# Editing a helical minibinder against a bacterial Rrf2 regulator

The target was a bacterial transcriptional regulator of the Rrf2 family, possibly just one domain of the full protein. The binding site was a mostly helical surface with an adjoining loop near the N-terminus.

Target sequence: MVLNIGTMRLTKKAEYAIRAMIALGRAGDQPVTIQRIATSQGLPKKFLEQILLALKAQGLVESHAGPHGGYRLARPTESISLADILNAVGDRLASRAGKRSRSSTGSSTLETLLEDIRRCVSAKTRQISLAQLCENSTTEKQVEELMWYI

Starting binder, 85 residues: DAEYFYEIGEDILEGMKEELLELAKNPKQKEKALKFYDKAAKRFKKELDEVIEELENGKLEDAQVFLKLMDKMDEILDEFEEEIQ

In silico complex, binder last:
């Protein structure tokens, strides 16, 4: 078994959401403009706009109007899990309902093993806090390390 | 606004081409990635039209449109990854 399932790739929407949340977590209580997030994280501004709306809809960020406005976290970094971020954008890694629930052509033992592996990955995302993600030296290093463990 | 999401769709196509080429590990796989992209881009453009129609018919909200388009791109990337296994 290549147990790490090198076929399970982090989606781009998940990557963008994680990078945006790290940028906001490192800014503390100060609102950050979309442009500053996009520039600092190397993200397309239009994509970031939609990502932030999805995060806001799930209560992870809040928007502030005015010349000093922007986005900031709605909760402390310790209270936000990687799973919360993934769920907010509908990412498959945090899903409880497996996408392959209707596959019946393979061995039931193999299907059970694959489901157990996916559940372990999902459980791991609930154990990783945004605070932990913010503690590393760079956002790029943090994303690379996450992809290595997944 | 449909125009806004068509622009997003074009940006997704460009990113998809880059991602396909990054998944390819040798020159033979890079050639496969480019051929795969030609067919996948046509498929994605058709799916983009369908998603925009759902938006215009009130069946989708703006935030759902972007996430749905990104899901379609990731499905295409998954298919290529499986093909080169």
């Amino acid at each position: 078994m290549v147990l790490n399932i090198g076929t399970m790739r982090l989606t781009k929407k998940a990557e963008y959401a994680i990078r945006a949340m790290i940028a906001l977590g490192r800014a503390g209580d100060q609102p950050v403009t979309i442009q500053r997030i996009a520039t600092s994280q190397g993200l397309p501004k239009k994509f970031l706009e939609q990502i932030l709306l999805a995060l806001k809809a799930q209560g992870l960020v809040e928007s502030h109007a005015g010349p000093h406005g922007g986005y900031r976290l709605a909760r402390p970094t310790e209270s936000i899990s990687l799973a919360d971020i993934l769920n907010a954008v509908g990412d498959r890694l945090a899903s409880r309902a497996g996408k392959r629930s209707r596959s019946s052509t393979g061995s039931s033992t193999l299907e059970t093993l694959l489901e157990d592996i996916r559940r372990c990955v999902s459980a791991k995302t609930r154990q990783i806090s945004l605070a932990q993600l913010c503690e590393n030296s760079t956002t790029e290093k943090q994303v690379e390390e996450l992809m290595w463990y997944i | 606004d449909a125009e806004y999401f068509y622009e997003i769709g074009e940006d997704i196509l460009e990113g998809m081409k880059e991602e396909l080429l990054e998944l390819a590990k040798n020159p033979k796989q890079k050639e496969k990635a480019l051929k795969f992209y030609d067919k996948a881009a046509k498929r994605f453009k058709k799916e983009l039209d369908e998603v925009i129609e759902e938006l215009e018919n009130g069946k989708l909200e703006d935030a759902q449109v972007f996430l749905k388009l990104m899901d379609k791109m990731d499905e295409i990337l998954d298919e290529f990854e499986e093909e080169i296994q």

The structures and binding effects described here were all computed, not measured.

The starting binder faced the target with its first and third helices. Helix 1 ran past target K46, F47 and Q50, while helix 3 stretched from that patch to target K13, K12 and R9. Each mutant was made from the best design so far, the parent, and compared with it.

## F5L and I8F

With F5L and I8F, both in binder helix 1, predicted binding was much weaker. In the parent, F5 lay against target Q50 and I8 against target K46 and F47. The mutant could not be placed reliably, so its contacts were unknown. A phenyl ring at position 8 may have crowded target F47, but the edits were not tested separately.

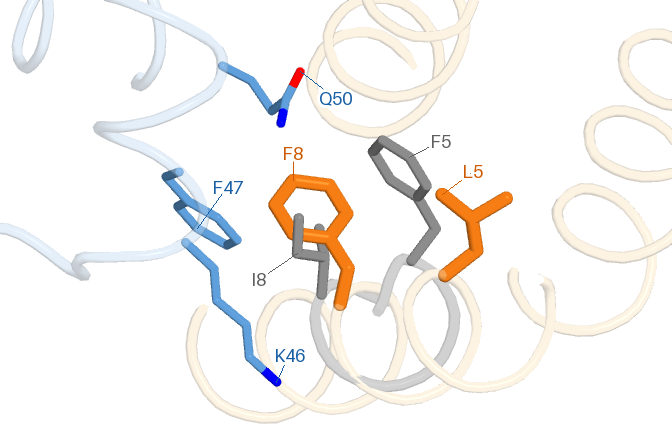
F5L and I8F near target K46, F47 and Q50, with old side chains in gray, new ones in orange and target residues in blue. Only one of the repeated predictions is pictured each time, with dashes for its possible hydrogen bonds; the text counts only contacts that most of the models share.

## Y4S and I12D

Y4S with I12D was expected to hurt badly. Binder Y4 had rested on target K46 and hydrogen-bonded to target E49 and Q50, while binder I12 covered part of target F47. No dependable binding mode emerged. Serine lacks tyrosine's reach, and aspartate puts a charge beside a hydrophobic ring, so either edit could have been responsible.

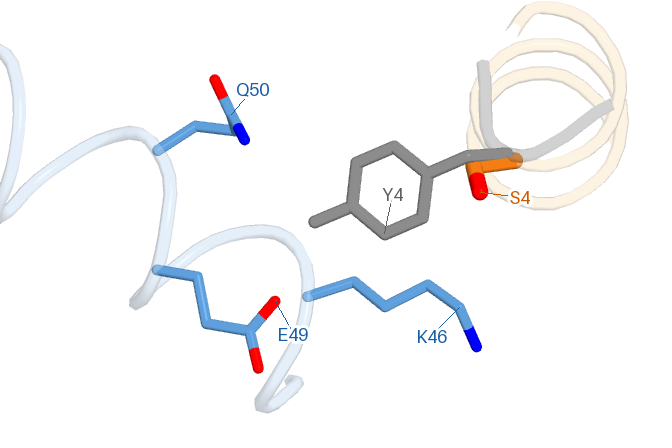
Y4S overlaid on the parent's pose, beside target K46, E49 and Q50.

## F5Y and D74F

The mutant carrying F5Y and D74F was far less likely to bind, by the model. F5Y added a hydroxyl near target Q50. The bigger chemical change was in helix 3, where binder D74 had formed a salt bridge and a backbone hydrogen bond with target R9 and touched target T11. Phenylalanine cannot make that salt bridge, although with paired edits and an uncertain pose, it was only a suspect.

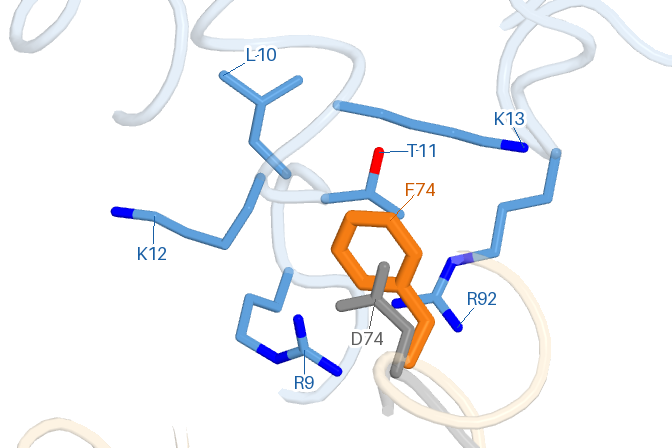
D74F overlaid on the parent's pose, near target R9, T11, K12 and R92.

## D74W

On its own, D74W was predicted to diminish binding sharply. This single edit left the binder without a trustworthy pose. The likely reason was that a small carboxylate suited the basic surroundings of target R9, whereas a bulky, neutral indole did not.

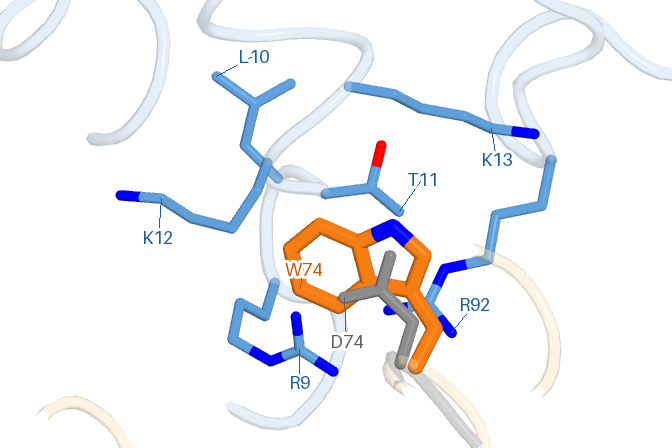
D74W overlaid on the parent's pose, near target R9, T11, K12 and R92.

## F66Y and L67I

F66Y and L67I, neighbors in helix 3, gave much weaker predicted binding. Binder F66 had nestled among target F47, Q50 and I51, with binder L67 against target V89. The model found no convincing placement for the mutant. Both edits looked conservative, but a buried hydroxyl needs a partner, and isoleucine branches closer to the backbone than leucine. A snug hydrophobic patch might have rejected either.

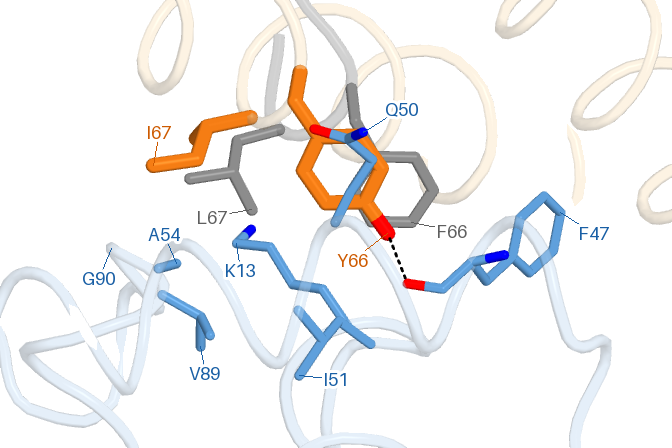
F66Y and L67I near target F47, Q50, I51 and V89.

## D11W and D74E

Combining D11W with D74E was expected to hurt a great deal. Binder D11 had sat against target F47, and binder D74 had paired with target R9. The mutant's position was too uncertain to read. Glutamate kept the charge but added a methylene, possibly spoiling the geometry. Equally, tryptophan may have been too large at position 11.

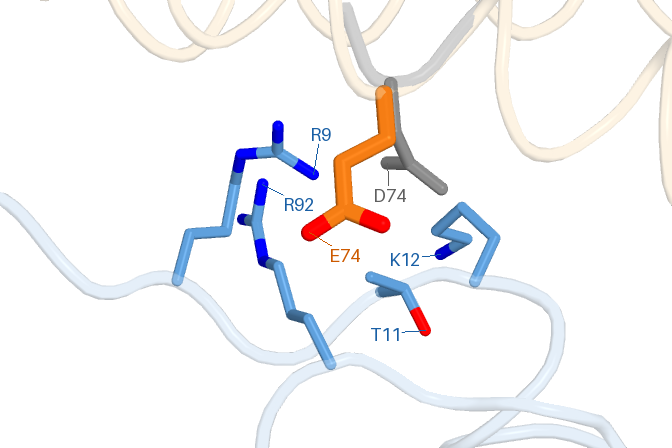
D74E overlaid on the parent's pose, near target R9, T11, K12 and R92.

## F5M

Predicted binding was stronger with F5M alone, and this mutant became the parent. Methionine leaned on target Q50 as phenylalanine had. The gains appeared elsewhere: binder D11 formed a salt bridge with target K46, and the backbone of binder A63 hydrogen-bonded to target Q50. A slimmer, more flexible side chain may have let both helices settle against the target.

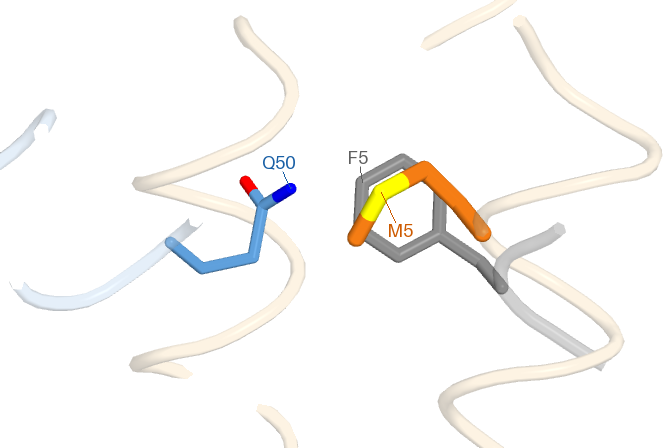
F5M beside target Q50.

## D62S and Q85N

D62S together with Q85N was expected to help, and both edits were carried forward. Binder D62 in helix 3 had only grazed target Q50, whereas serine hydrogen-bonded to it. Binder M5 meanwhile lost most of its contact with that glutamine. Position 85, the binder's C-terminus, had no lasting target contact in either form. The small hydroxyl was therefore the more plausible source of the gain, though it was not isolated.

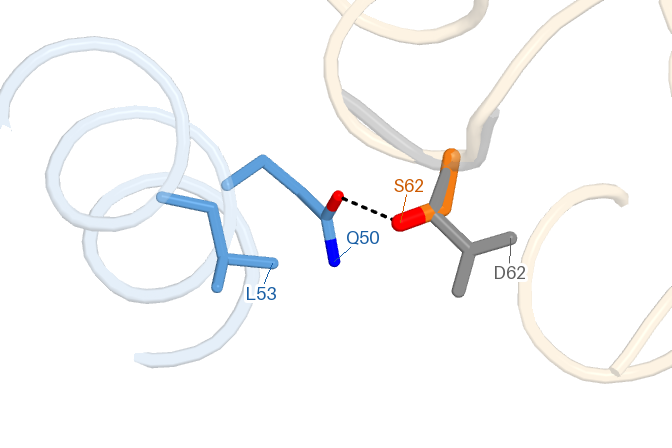
D62S near target Q50 and L53.

## E18K and D74P

By the model, E18K with D74P made the binder much less likely to bind. Neither residue at binder position 18 engaged the target. Proline removed the carboxylate that had paired with target R9, and it also tends to disrupt helices. The binder adopted a different pose, with P74 against target L114, consistent with losing an anchor at the original site.

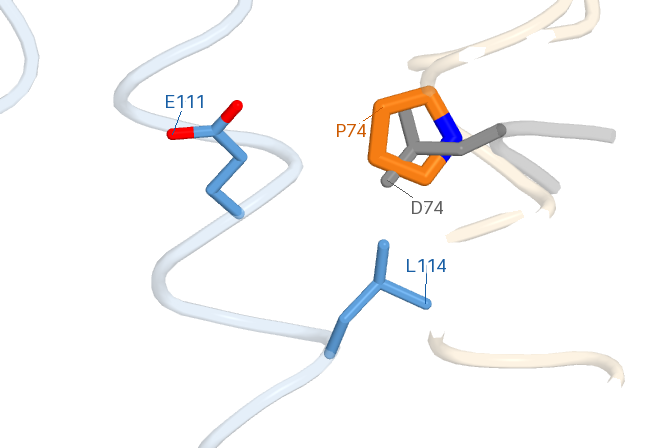
D74P near target E111 and L114, with the parent overlaid on the mutant's pose.

## Y4H and I8K

Y4H and I8K were predicted to diminish binding greatly. Histidine kept neither of binder Y4's interactions with target K46 and E49. Lysine traded binder I8's packing against target K46, F47 and Q50 for a hydrogen bond to the K46 backbone.

Binder E7 also lost its salt bridge to target K46, and binder S62 its bond to target Q50. New contacts from binder D11 to target K46 and binder D74 to the target K12 backbone evidently did not compensate. This patch seemed to need nonpolar cover more than another positive charge.

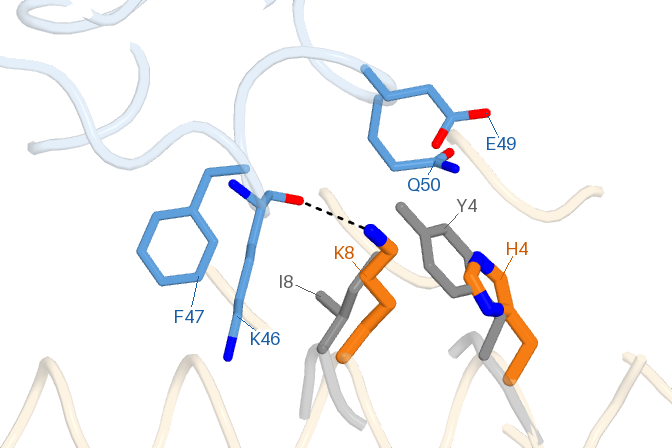
Y4H and I8K near target K46, F47, E49 and Q50.

## E19D and E82D

Predicted binding was essentially unchanged by E19D and E82D, so the parent was kept. The shorter binder D19 still formed a salt bridge with target K12, though it lost glutamate's packing there. Binder position 82 went from brushing target N4 to brushing target T7. At position 19, charge appeared to matter more than length.

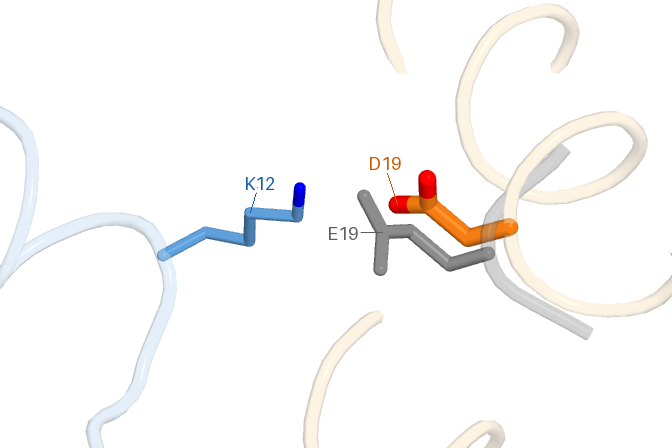
E19D beside target K12.

## M5Q and I12W

The pair M5Q and I12W was expected to hurt severely. Binder M5 by then made only glancing contact with target Q50, while binder I12 sat directly against target F47. No reliable complex was predicted. An indole may not have fitted the space isoleucine filled, but a cost from the polar glutamine could not be excluded.

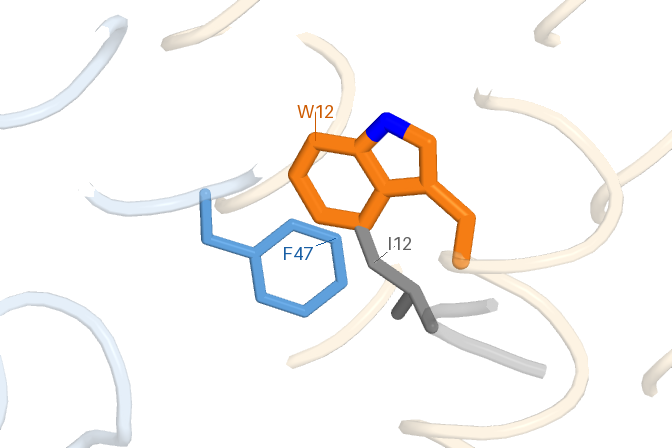
I12W beside target F47.

## D1S and G15M

D1S with G15M was predicted to boost binding, and the mutant became the parent. Binder position 1 stayed clear of the target. Binder G15 had offered no side chain, but methionine reached target F47, extending the hydrophobic cover from binder I8, I12 and F66. Methionine also favors helices more than glycine does. G15M was thus the likelier contributor, although the edits came together.

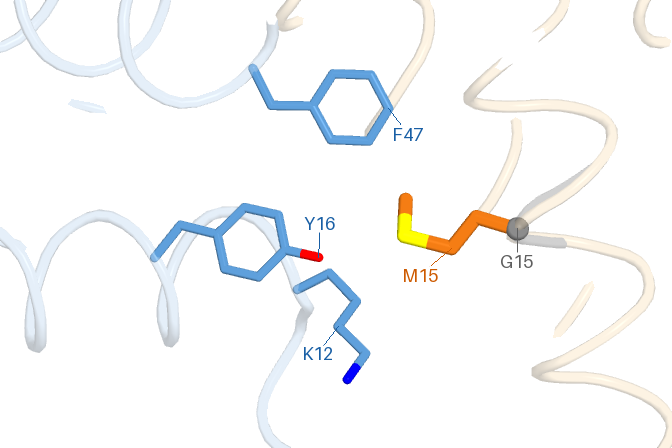
G15M near target K12, Y16 and F47.

## E19S and S62Y

With E19S and S62Y, predicted binding was far weaker. Serine at binder position 19 gave up both the salt bridge and the packing with target K12. Tyrosine at binder position 62 lost the hydrogen bond to target Q50 and scarcely reached that residue. Since E19D had been tolerated, losing the negative charge plausibly explained part of the drop.

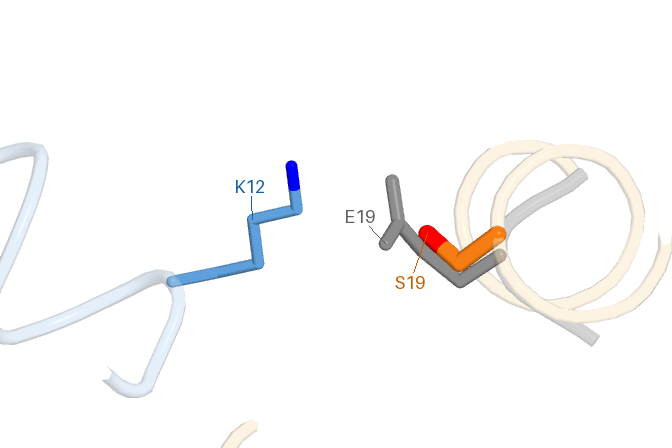
E19S beside target K12.

## S1G and E31K

S1G and E31K were expected neither to help nor to hurt, and they were not retained. Neither the binder's N-terminus nor position 31 in helix 2 engaged the target before or after, which probably explained why even a charge reversal was tolerated.

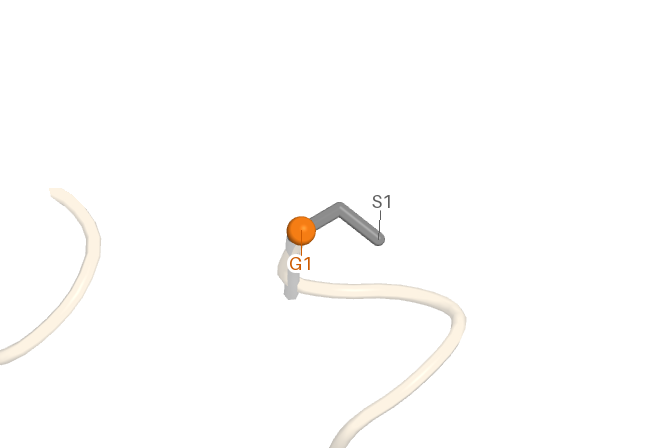
S1G, with no target residue close enough to be drawn.

## D11Y and A63V

D11Y plus A63V left the binder far less likely to bind, by the model. Binder Y11 lay against target K46 and F47 but could not keep aspartate's salt bridge to K46. Binder V63 preserved alanine's backbone bond to target Q50 and its contacts with target L53 and A54. Elsewhere, binder M15 reached target Y16 and binder D78 left target T7.

The missing salt bridge was a candidate cause, as was valine's poorer fit in a helix, but these modest contact changes did not fully explain so large a drop.

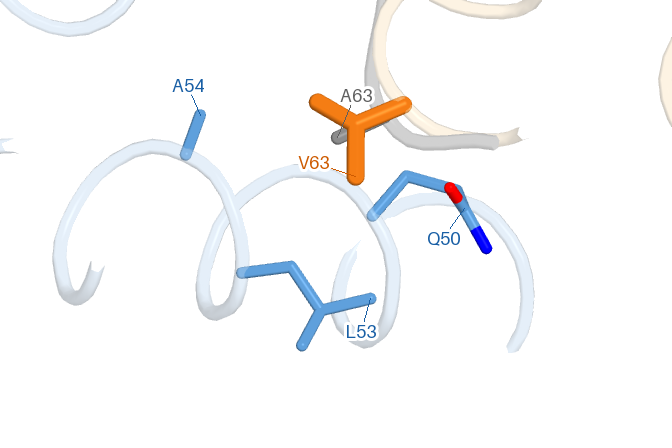
A63V near target Q50, L53 and A54.

## Y4W

The single edit Y4W made predicted binding much weaker. Binder Y4 had laid its ring on target K46 and hydrogen-bonded to target E49. The mutant docked differently, with W4 against target I128 and L133. Aromatic character alone was apparently insufficient, and the site seemed to favor tyrosine's shape and hydroxyl.

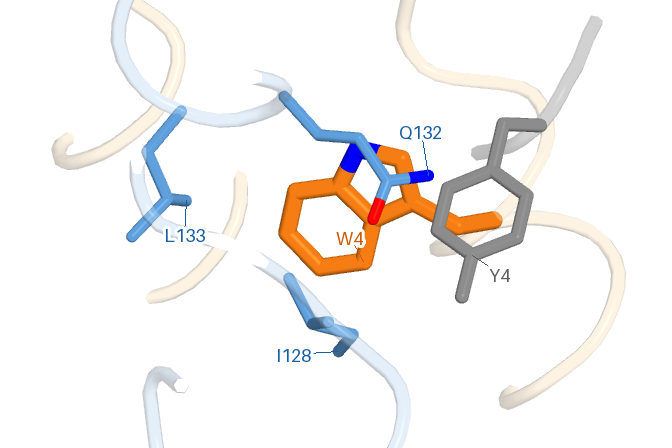
Y4W near target I128, Q132 and L133, with the parent overlaid on the mutant's pose.

## S62Y and E82S

S62Y with E82S was expected to hurt. Tyrosine again lost binder S62's hydrogen bond to target Q50, and neighboring binder A63 came away from target L53 and A54, suggesting that the ring pushed helix 3 outward. Binder S82 dropped a faint contact with target N4, while binder E81 gained a hydrogen bond to target T7. The decline was smaller than with E19S and S62Y, supporting a separate role for binder E19.

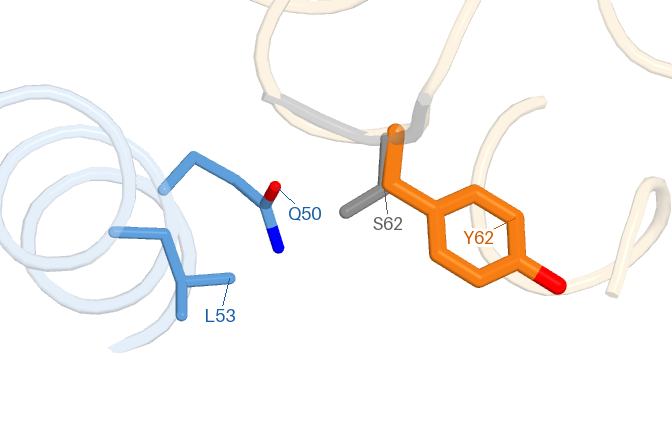
S62Y near target Q50 and L53.

## What the predictions favor against this target

The best design carried D1S, F5M, G15M, D62S and Q85N. Its predicted binding was much stronger than the starting binder's, and its interface was modelled with confidence.

Final binder: SAEYMYEIGEDILEMMKEELLELAKNPKQKEKALKFYDKAAKRFKKELDEVIEELENGKLESAQVFLKLMDKMDEILDEFEEEIN

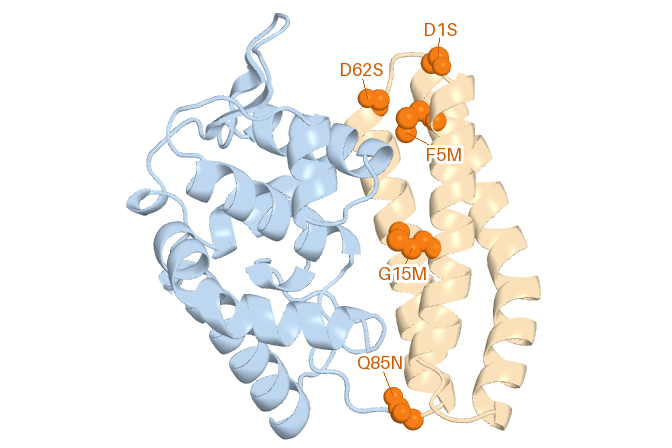
The whole final complex, with the target in pale blue, the binder in pale orange and side chains that differ from the start as orange spheres.

The predictions favored close-fitting hydrophobic side chains around target F47, supplied by binder I8, I12, M15 and F66, with binder L67 against target V89. Near target Q50, they favored a flexible methionine at binder position 5 and small residues at 62 and 63, with serine providing a hydrogen bond. Binder position 4 did best as tyrosine, spanning target K46 and E49.

Acidic binder residues met the basic rim: D11 at target K46, E19 (or aspartate) at target K12, and D74 at target R9. Binder D71, D78 and E81 added salt bridges to target K13, R9 and R92, and binder M70, M73 and L77 lay along the target's basic side chains, though none of these was edited.

The clearest edits to avoid were tryptophans at binder positions 4 and 74, each damaging alone in the model. Paired edits also argued against any other replacement of D74, against charges or larger rings around target F47, against bulk at binder position 62, and against removing the acids that faced target K12 and K46.